Researcher: A loop valine, flanked by acidic residues, marks this site on a bacterial twin-arginine translocation signal domain-containing protein.

The target is: MTTSLPITRRGFVAGCGVALLGWRRPAPAHPTPRPGITAANVLPDSELVDAPEALPAFAAARRIPQVLDGIRCNCGCAALPGFYSLLSCYEASGMARICVICQGQARLADRLERAGKSLDEIRAATDARFG

The starting nanobody is: EVQLVESGGRLVRTGGSLRLSCAASGFTLSDYGSGWFRQAPGKEREVVAAISSSGGTAWHADFVKGRFTISRDNAKNTVYLQMNSLKPEDTAVYYCAAKKRAYYNVRGSKMYWGQGTQVTVSS

This is the structural model for those sequences.
């Protein structure tokens, strides 16, 4: 039996056996929540009428902006200039109104925060589900 | 000209039912997501319900869930709000809104508002 080759970007934990040695890219770090951050720049519901499926996620972002500001966004918008955190996806230039990953991250974070989980526990859960 | 026109608001008793209509003219509502908002005296306008352009996805605020149902009929260019089990706190002016479906740049997407229809729920 031959050793298996790693590793695609798509789902990996690349590389391990790397006996096969594939290289895994390190996950980006979760940002530190900014002091005093609020939901003031989160899009209002009037801007979401055409995307009703996003309304629950935006409500979550308004409830816990400090938590979202400590979580990396797992979609491509995290690489855009001026983006800081998952909270940034919910602001005017963000993609949360059309991105199921951003929506899923905020809703998961809200459920876990209501359940009393720490930021580190919420980070780990969002990494496991969306990373 | 482009308009949204609400109708059907009136006085009803607590526990009663009412159906609001919002007819679009001058544009095709099937290209727009639509929603109902309400504003009571001294309060900020709040979203009540919203529905996607196709009607495949609907959302209702928690304070009306189980009592109100948004729907649309694209052939009639109209959005509806069925309001059941009405309470005095549902008294407000109800507004229809439509927003052009946008994938990006939500600020550039066209948005229309109706003039409102009064709903009054008496004890």
């Amino acid at each position: 039996m031959t050793t298996s080759l790693p590793i695609t970007r798509r789902g990996f934990v690349a590389g391990c056996g790397v006996a096969l040695l594939g290289w895994r890219r390190p996950a980006p770090a979760h940002p530190t929540p900014r002091p005093g951050i609020t939901a003031a720049n989160v899009l209002p519901d009037s801007e979401l009428v055409d995307a009703p499926e996003a309304l629950p996620a935006f409500a979550a972002a308004r409830r816990i902006p400090q938590v979202l500001d400590g979580i990396r966004c797992n979609c491509g918008c995290a690489a855009l200039p001026g983006f800081y955190s998952l909270l940034s996806c919910y602001e005017a230039s963000g993609m949360a109104r059309i991105c199921v990953i951003c929506q899923g991250q905020a809703r998961l974070a809200d459920r876990l925060e209501r359940a009393g989980k720490s930021l580190d526990e919420i980070r780990a859960a969002t990494d496991a589900r969306f990373g | 000209e482009v308009q949204l026109v609400e109708s059907g608001g009136r006085l009803v008793r607590t526990g009663g039912s009412l159906r609001l209509s919002c007819a679009a003219s001058g544009f095709t509502l099937s290209d727009y997501g639509s929603g109902w908002f309400r504003q009571a005296p001294g309060k900020e306008r709040e979203v009540v319900a919203a529905i996607s352009s196709s009607g495949g996805t609907a959302w209702h605020a928690d304070f009306v869930k189980g009592r109100f149902t948004i729907s649309r009929d694209n052939a009639k260019n109209t959005v509806y709000l069925q309001m059941n089990s009405l309470k005095p706190e549902d008294t407000a002016v109800y507004y229809c809104a439509a927003k052009k479906r946008a994938y990006y740049n939500v600020r550039g997407s066209k948005m229309y508002w109706g003039q409102g229809t009064q709903v009054t729920v008496s004890s």

Modeller: All structures and binding outcomes here come from computational prediction, not measurement. Numbering runs sequentially along each chain rather than by an antibody scheme, and mutations are always in the binder.

Researcher: In CDR3, Lys99 forms a salt bridge with target Glu47 and lies against Val49 and Asp50, while Arg101 grazes that aspartate. What happens with Lys99→His and Arg101→His?

Modeller: Predicted binding deteriorates sharply. No reliable pose emerges. Mostly neutral histidine probably cannot sustain the salt bridge, though either mutation could contribute.

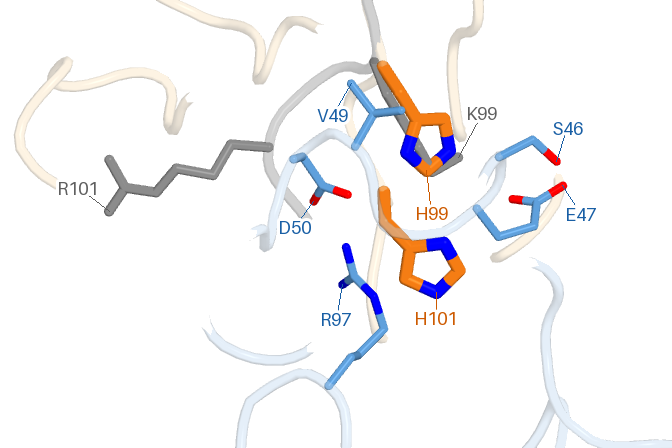
Lys99→His and Arg101→His overlaid on the earlier pose near target Glu47 and Asp50, with old side chains gray, new ones orange and target residues blue. The close-ups each come from a single predicted structure, whose polar contacts are dashed; only those that persist from model to model count as bonds in the text.

Researcher: Met111 in CDR3 rests against target Ser46. Does Met111→Asn strengthen binding?

Modeller: Yes, predicted binding strengthens, making this the current lead. Asn111 hydrogen-bonds to the serine's backbone, suggesting that an amide suits this polar spot.

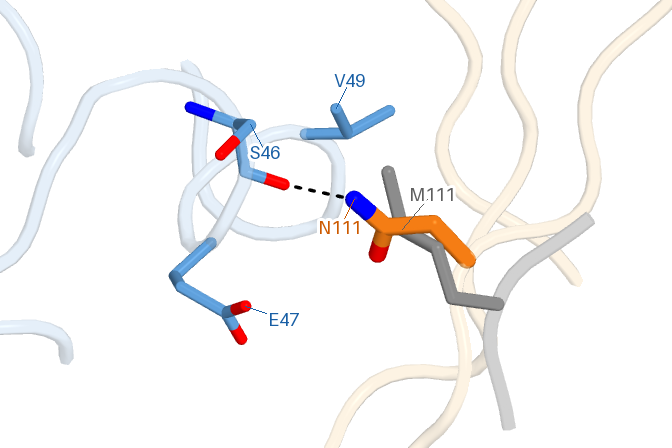
Met111→Asn near target Ser46 and Glu47.

Researcher: Tyr103 in CDR3 leans on target Ile98. What would you expect from Tyr103→Ala?

Modeller: Expect roughly unchanged binding, so tyrosine stays. Alanine makes only light contact, but new hydrogen bonds from binder Asn105 to the backbone of target Cys89 and Glu91 may compensate.

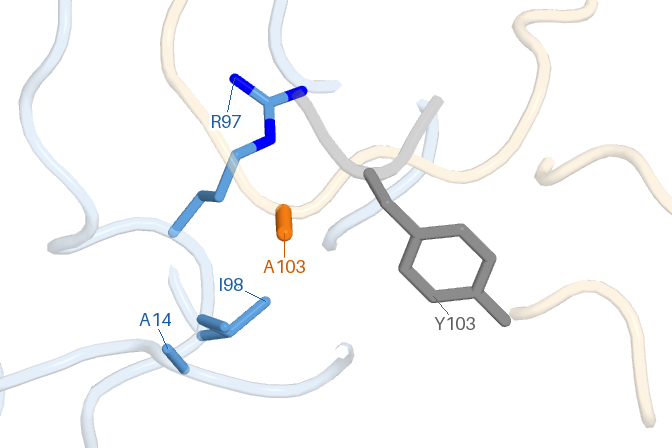
Tyr103→Ala near target Arg97 and Ile98.

Researcher: Val106 in CDR3 contacts target Leu43, Glu47 and Arg97, and binder Asn111 has its hydrogen bond. What happens with Val106→Trp and Asn111→Ser?

Modeller: Modelled binding deteriorates. Tryptophan loses target Glu47, serine loses the hydrogen bond, and binder Ala102 loses its backbone bond to target Asp50. Either added bulk or shortened reach could be responsible.

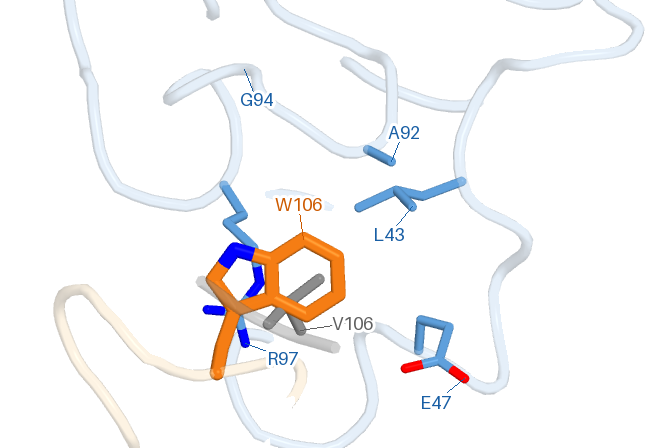
Val106→Trp near target Leu43, Glu47 and Arg97.

Researcher: Does Val106→Pro, replacing that same valine alone, strengthen binding?

Modeller: No, predicted binding stays about the same, and valine remains. Proline keeps only target Arg97, so the other two contacts appear dispensable.

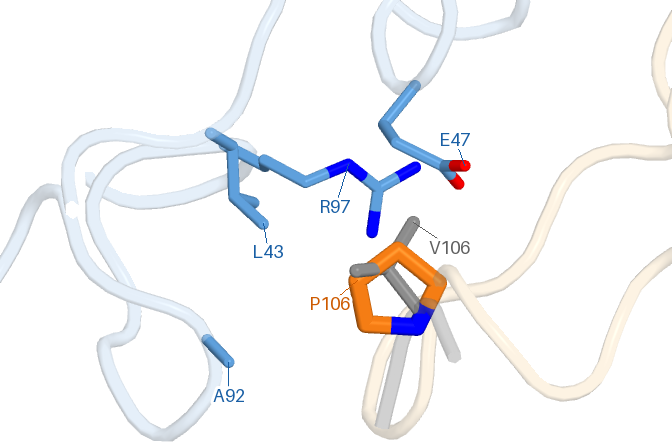
Val106→Pro near target Leu43, Glu47 and Arg97.

Researcher: Ala98 in CDR3 brushes target Val49. What would you expect from Ala98→Asp?

Modeller: Expect much weaker binding. The mutant finds no convincing placement, perhaps because burying a charge beside valine is costly.

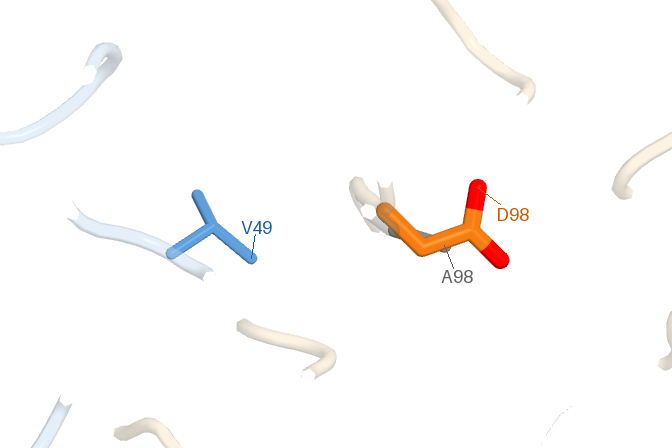
Ala98→Asp overlaid on the earlier pose near target Val49.

Researcher: Ser34 in CDR1 skims target Val49, while binder Tyr103 meets target Ile98. What happens with Ser34→Tyr and Tyr103→Leu?

Modeller: Computed binding deteriorates. Both replacements touch those partners only lightly. Since alanine was tolerated at 103, I suspect the bulk at 34, though neither mutation is isolated.

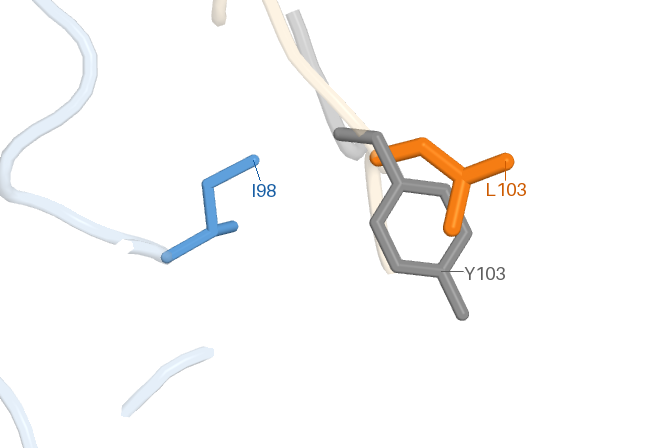
Tyr103→Leu near target Ile98.

Researcher: Lys100 in CDR3 scarcely reaches target Asp50. Does Lys100→Glu strengthen binding?

Modeller: Yes, modelled binding strengthens, and this becomes the current lead. Glu100 also makes little contact, but binder Ala50 now meets target Val49, and binder Asn111 shifts its hydrogen bond from target Ser46 to Glu47. The benefit may be indirect, through how the loop settles.

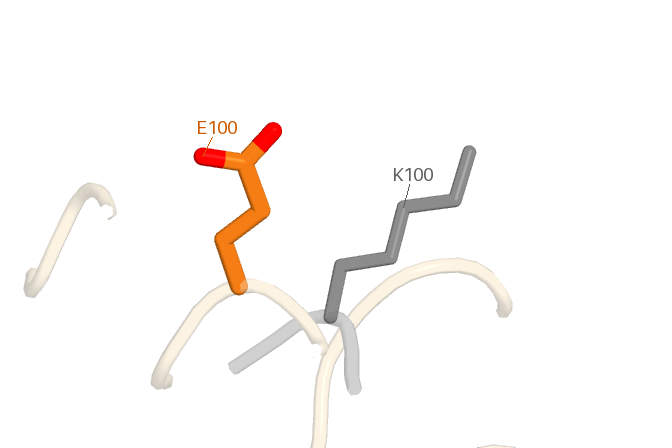
Lys100→Glu, with no target residue close enough to draw.

Researcher: Ser52 in CDR2 sits against target Pro52. What would you expect from Ser52→Trp?

Modeller: Expect far weaker binding. There is no dependable pose, and the large indole probably overcrowds this close contact.

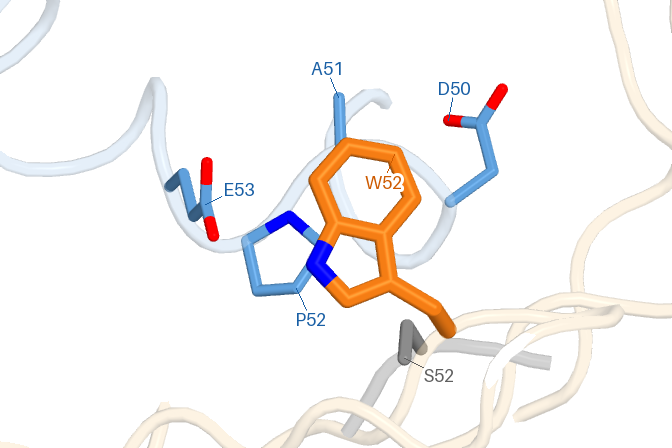
Ser52→Trp near target Pro52 and Glu53.

Researcher: Ser109 in CDR3 grazes target Glu47. What happens with Ser109→Tyr?

Modeller: Predicted binding deteriorates. Tyrosine finds no lasting partner, and binder Val106 leaves target Leu43 and Arg97, although contacts form elsewhere. The ring may shift the loop unfavorably.

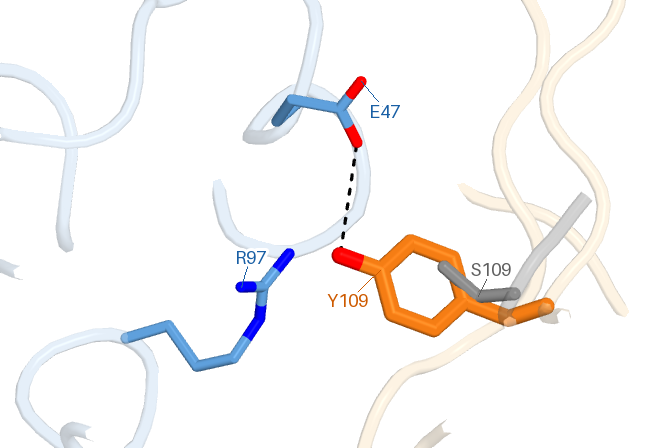
Ser109→Tyr near target Glu47 and Arg97.

Researcher: Arg107 in CDR3 has no consistent target contact. Does Arg107→Val strengthen binding?

Modeller: No, computed binding gets weaker. The new valine also lacks a partner, while binder Ala50 moves from target Val49 to Pro52 and binder Val106 loses target Leu43 and Arg97. A branched side chain might reshape the loop.

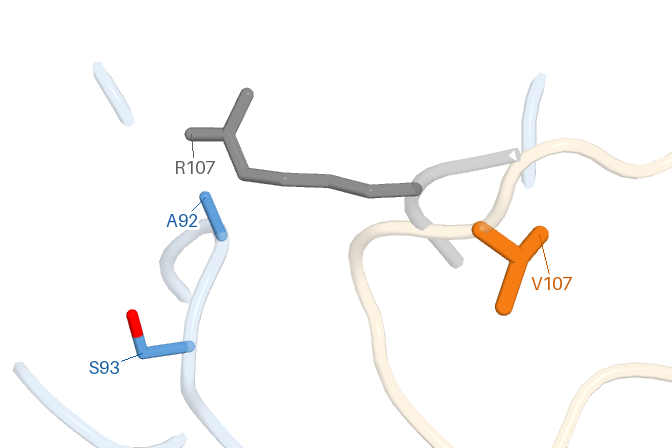
Arg107→Val near target Ala92 and Ser93.

Researcher: Ile51 in CDR2 lightly touches target Val49 and Pro52. What would you expect from Ile51→Pro?

Modeller: Expect much weaker binding. No credible complex emerges. Proline lacks a backbone amide hydrogen and may distort the strand supporting CDR2.

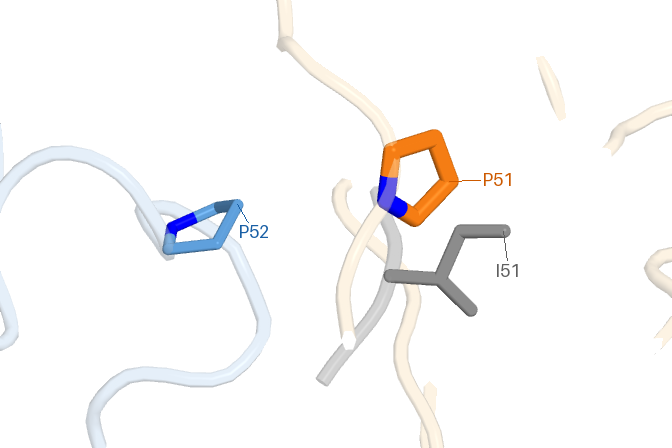
Ile51→Pro near target Pro52.

Researcher: Gly33 in CDR1 just reaches target Val49 and Asp50. What happens with Gly33→Glu?

Modeller: Modelled binding deteriorates severely. The binder has no settled position, plausibly because glutamate adds both bulk and negative charge beside the aspartate.

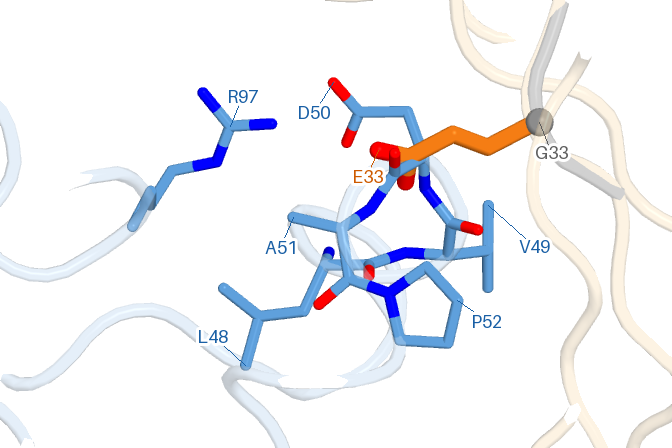
Gly33→Glu overlaid on the earlier pose near target Val49 and Asp50.

Researcher: Gly35, also in CDR1, brushes target Val49. Does Gly35→Tyr strengthen binding?

Modeller: No, predicted binding gets far weaker. The mutant cannot be placed reliably. Its ring probably takes up space that the target's valine needs.

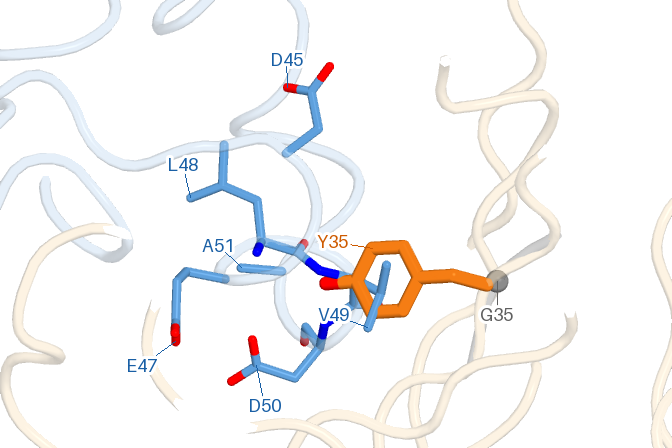
Gly35→Tyr overlaid on the earlier pose near target Leu48 and Val49.

Researcher: Binder Ser52 contacts target Pro52, and Tyr104 in CDR3 rests on target Met95. What would you expect from Ser52→Asn with Tyr104→Gly?

Modeller: Expect stronger binding, so both enter the current lead. Asn52 keeps the proline contact, while Gly104 only skims the target loop around Met95. Asparagine may fit more snugly, or glycine may relax CDR3, but their contributions cannot be separated.

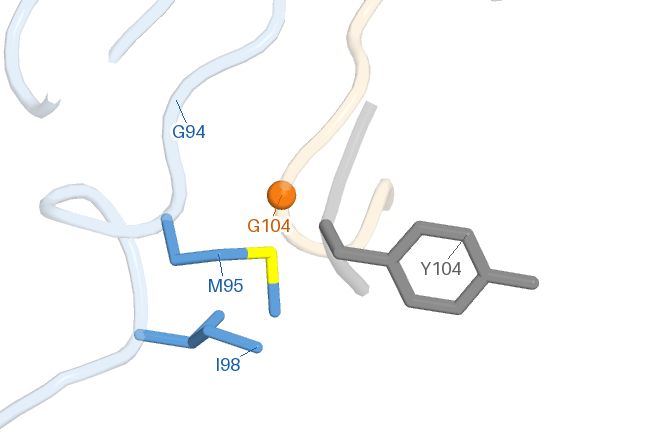
Tyr104→Gly near target Gly94, Met95 and Ile98.

Researcher: In CDR3, Ala102 makes backbone hydrogen bonds to target Asp50 and Arg97. Binder Tyr103 makes one to that arginine and contacts target Ile98. What happens with Ala102→Asp and Tyr103→Trp?

Modeller: Computed binding deteriorates. Asp102 gains a salt bridge to target Arg97, but both backbone bonds to that arginine disappear, and tryptophan hardly touches the isoleucine. The charge pair apparently cannot repay the lost fit.

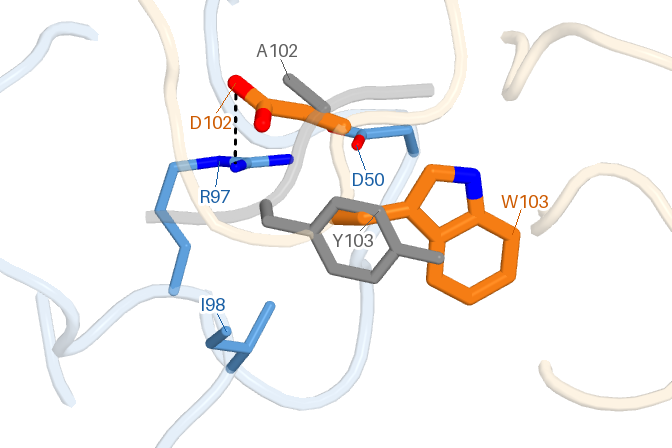
Ala102→Asp and Tyr103→Trp near target Asp50, Arg97 and Ile98.

Researcher: Binder Ser34 still skims target Val49. Does Ser34→Ala strengthen binding?

Modeller: No, predicted binding stays about the same, and serine remains. Alanine touches just as lightly, while binder Val106 gains packing and a backbone bond with target Ala92. The hydroxyl seems unnecessary.

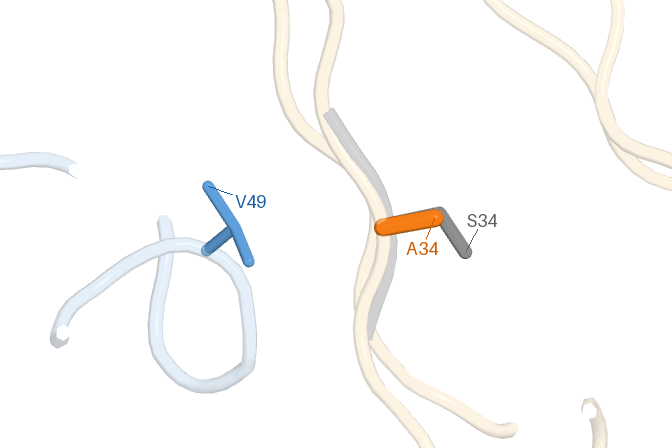
Ser34→Ala near target Val49.

Researcher: Binder Arg107 now grazes target Ser93. What would you expect from Arg107→Lys?

Modeller: Expect roughly unchanged binding, so arginine stays. Lysine has no persistent contact but, unlike valine, remains long and positive, which may preserve the loop's shape.

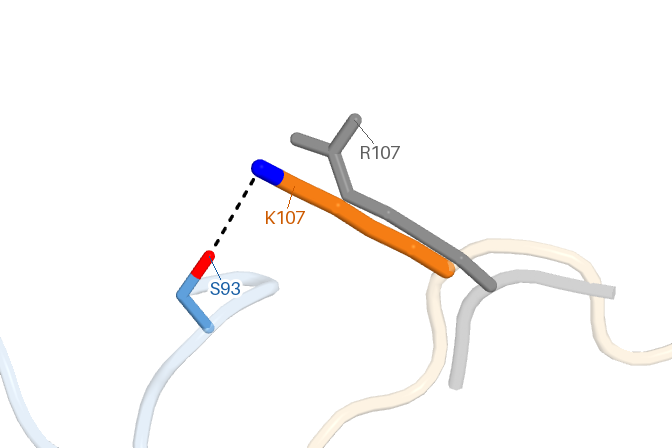
Arg107→Lys near target Ser93.

Researcher: Which design comes out best overall?

Modeller: The one carrying Ser52→Asn, Lys100→Glu, Tyr104→Gly and Met111→Asn. It is predicted to bind far better than the start, with a confidently modelled interface.

Its sequence is: EVQLVESGGRLVRTGGSLRLSCAASGFTLSDYGSGWFRQAPGKEREVVAAINSSGGTAWHADFVKGRFTISRDNAKNTVYLQMNSLKPEDTAVYYCAAKERAYGNVRGSKNYWGQGTQVTVSS

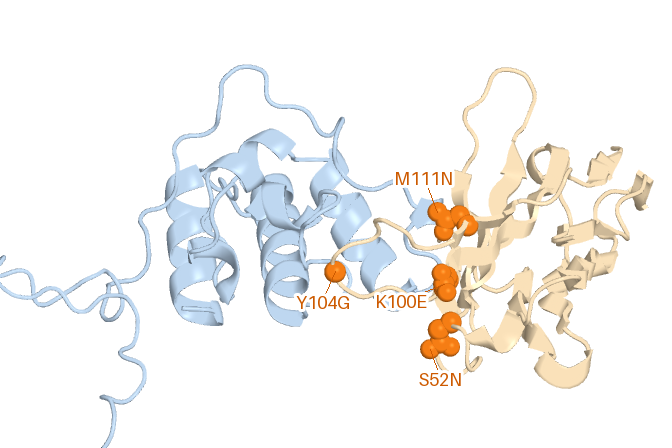
The final complex, with the target pale blue, the binder pale orange and side chains differing from the start as orange spheres.

Researcher: What does this target want from a binder?

Modeller: The predictions favor hydrophobic framework residues, Phe37, Val47 and Trp113, over the patch formed by target Asp45, Ser46 and Val49. In CDR2, Trp59 covers target Pro52, Leu55 and Pro56, with modestly sized Asn52 and Thr57 against the same proline.

In CDR3, they favor positive Lys99 and the amide of Asn111 at target Glu47, backbone bonds from binder Ala102 and Tyr103 to target Arg97, and a compact side chain at binder position 106. Glutamate is preferred at 100, a long positive residue at 107, and glycine at 104, at least alongside Asn52.

They also favor keeping binder positions 33, 34, 35 and 98 small and uncharged around target Val49. Avoid large rings at binder positions 52 and 109, proline at 51, and trading backbone hydrogen bonds for a salt bridge.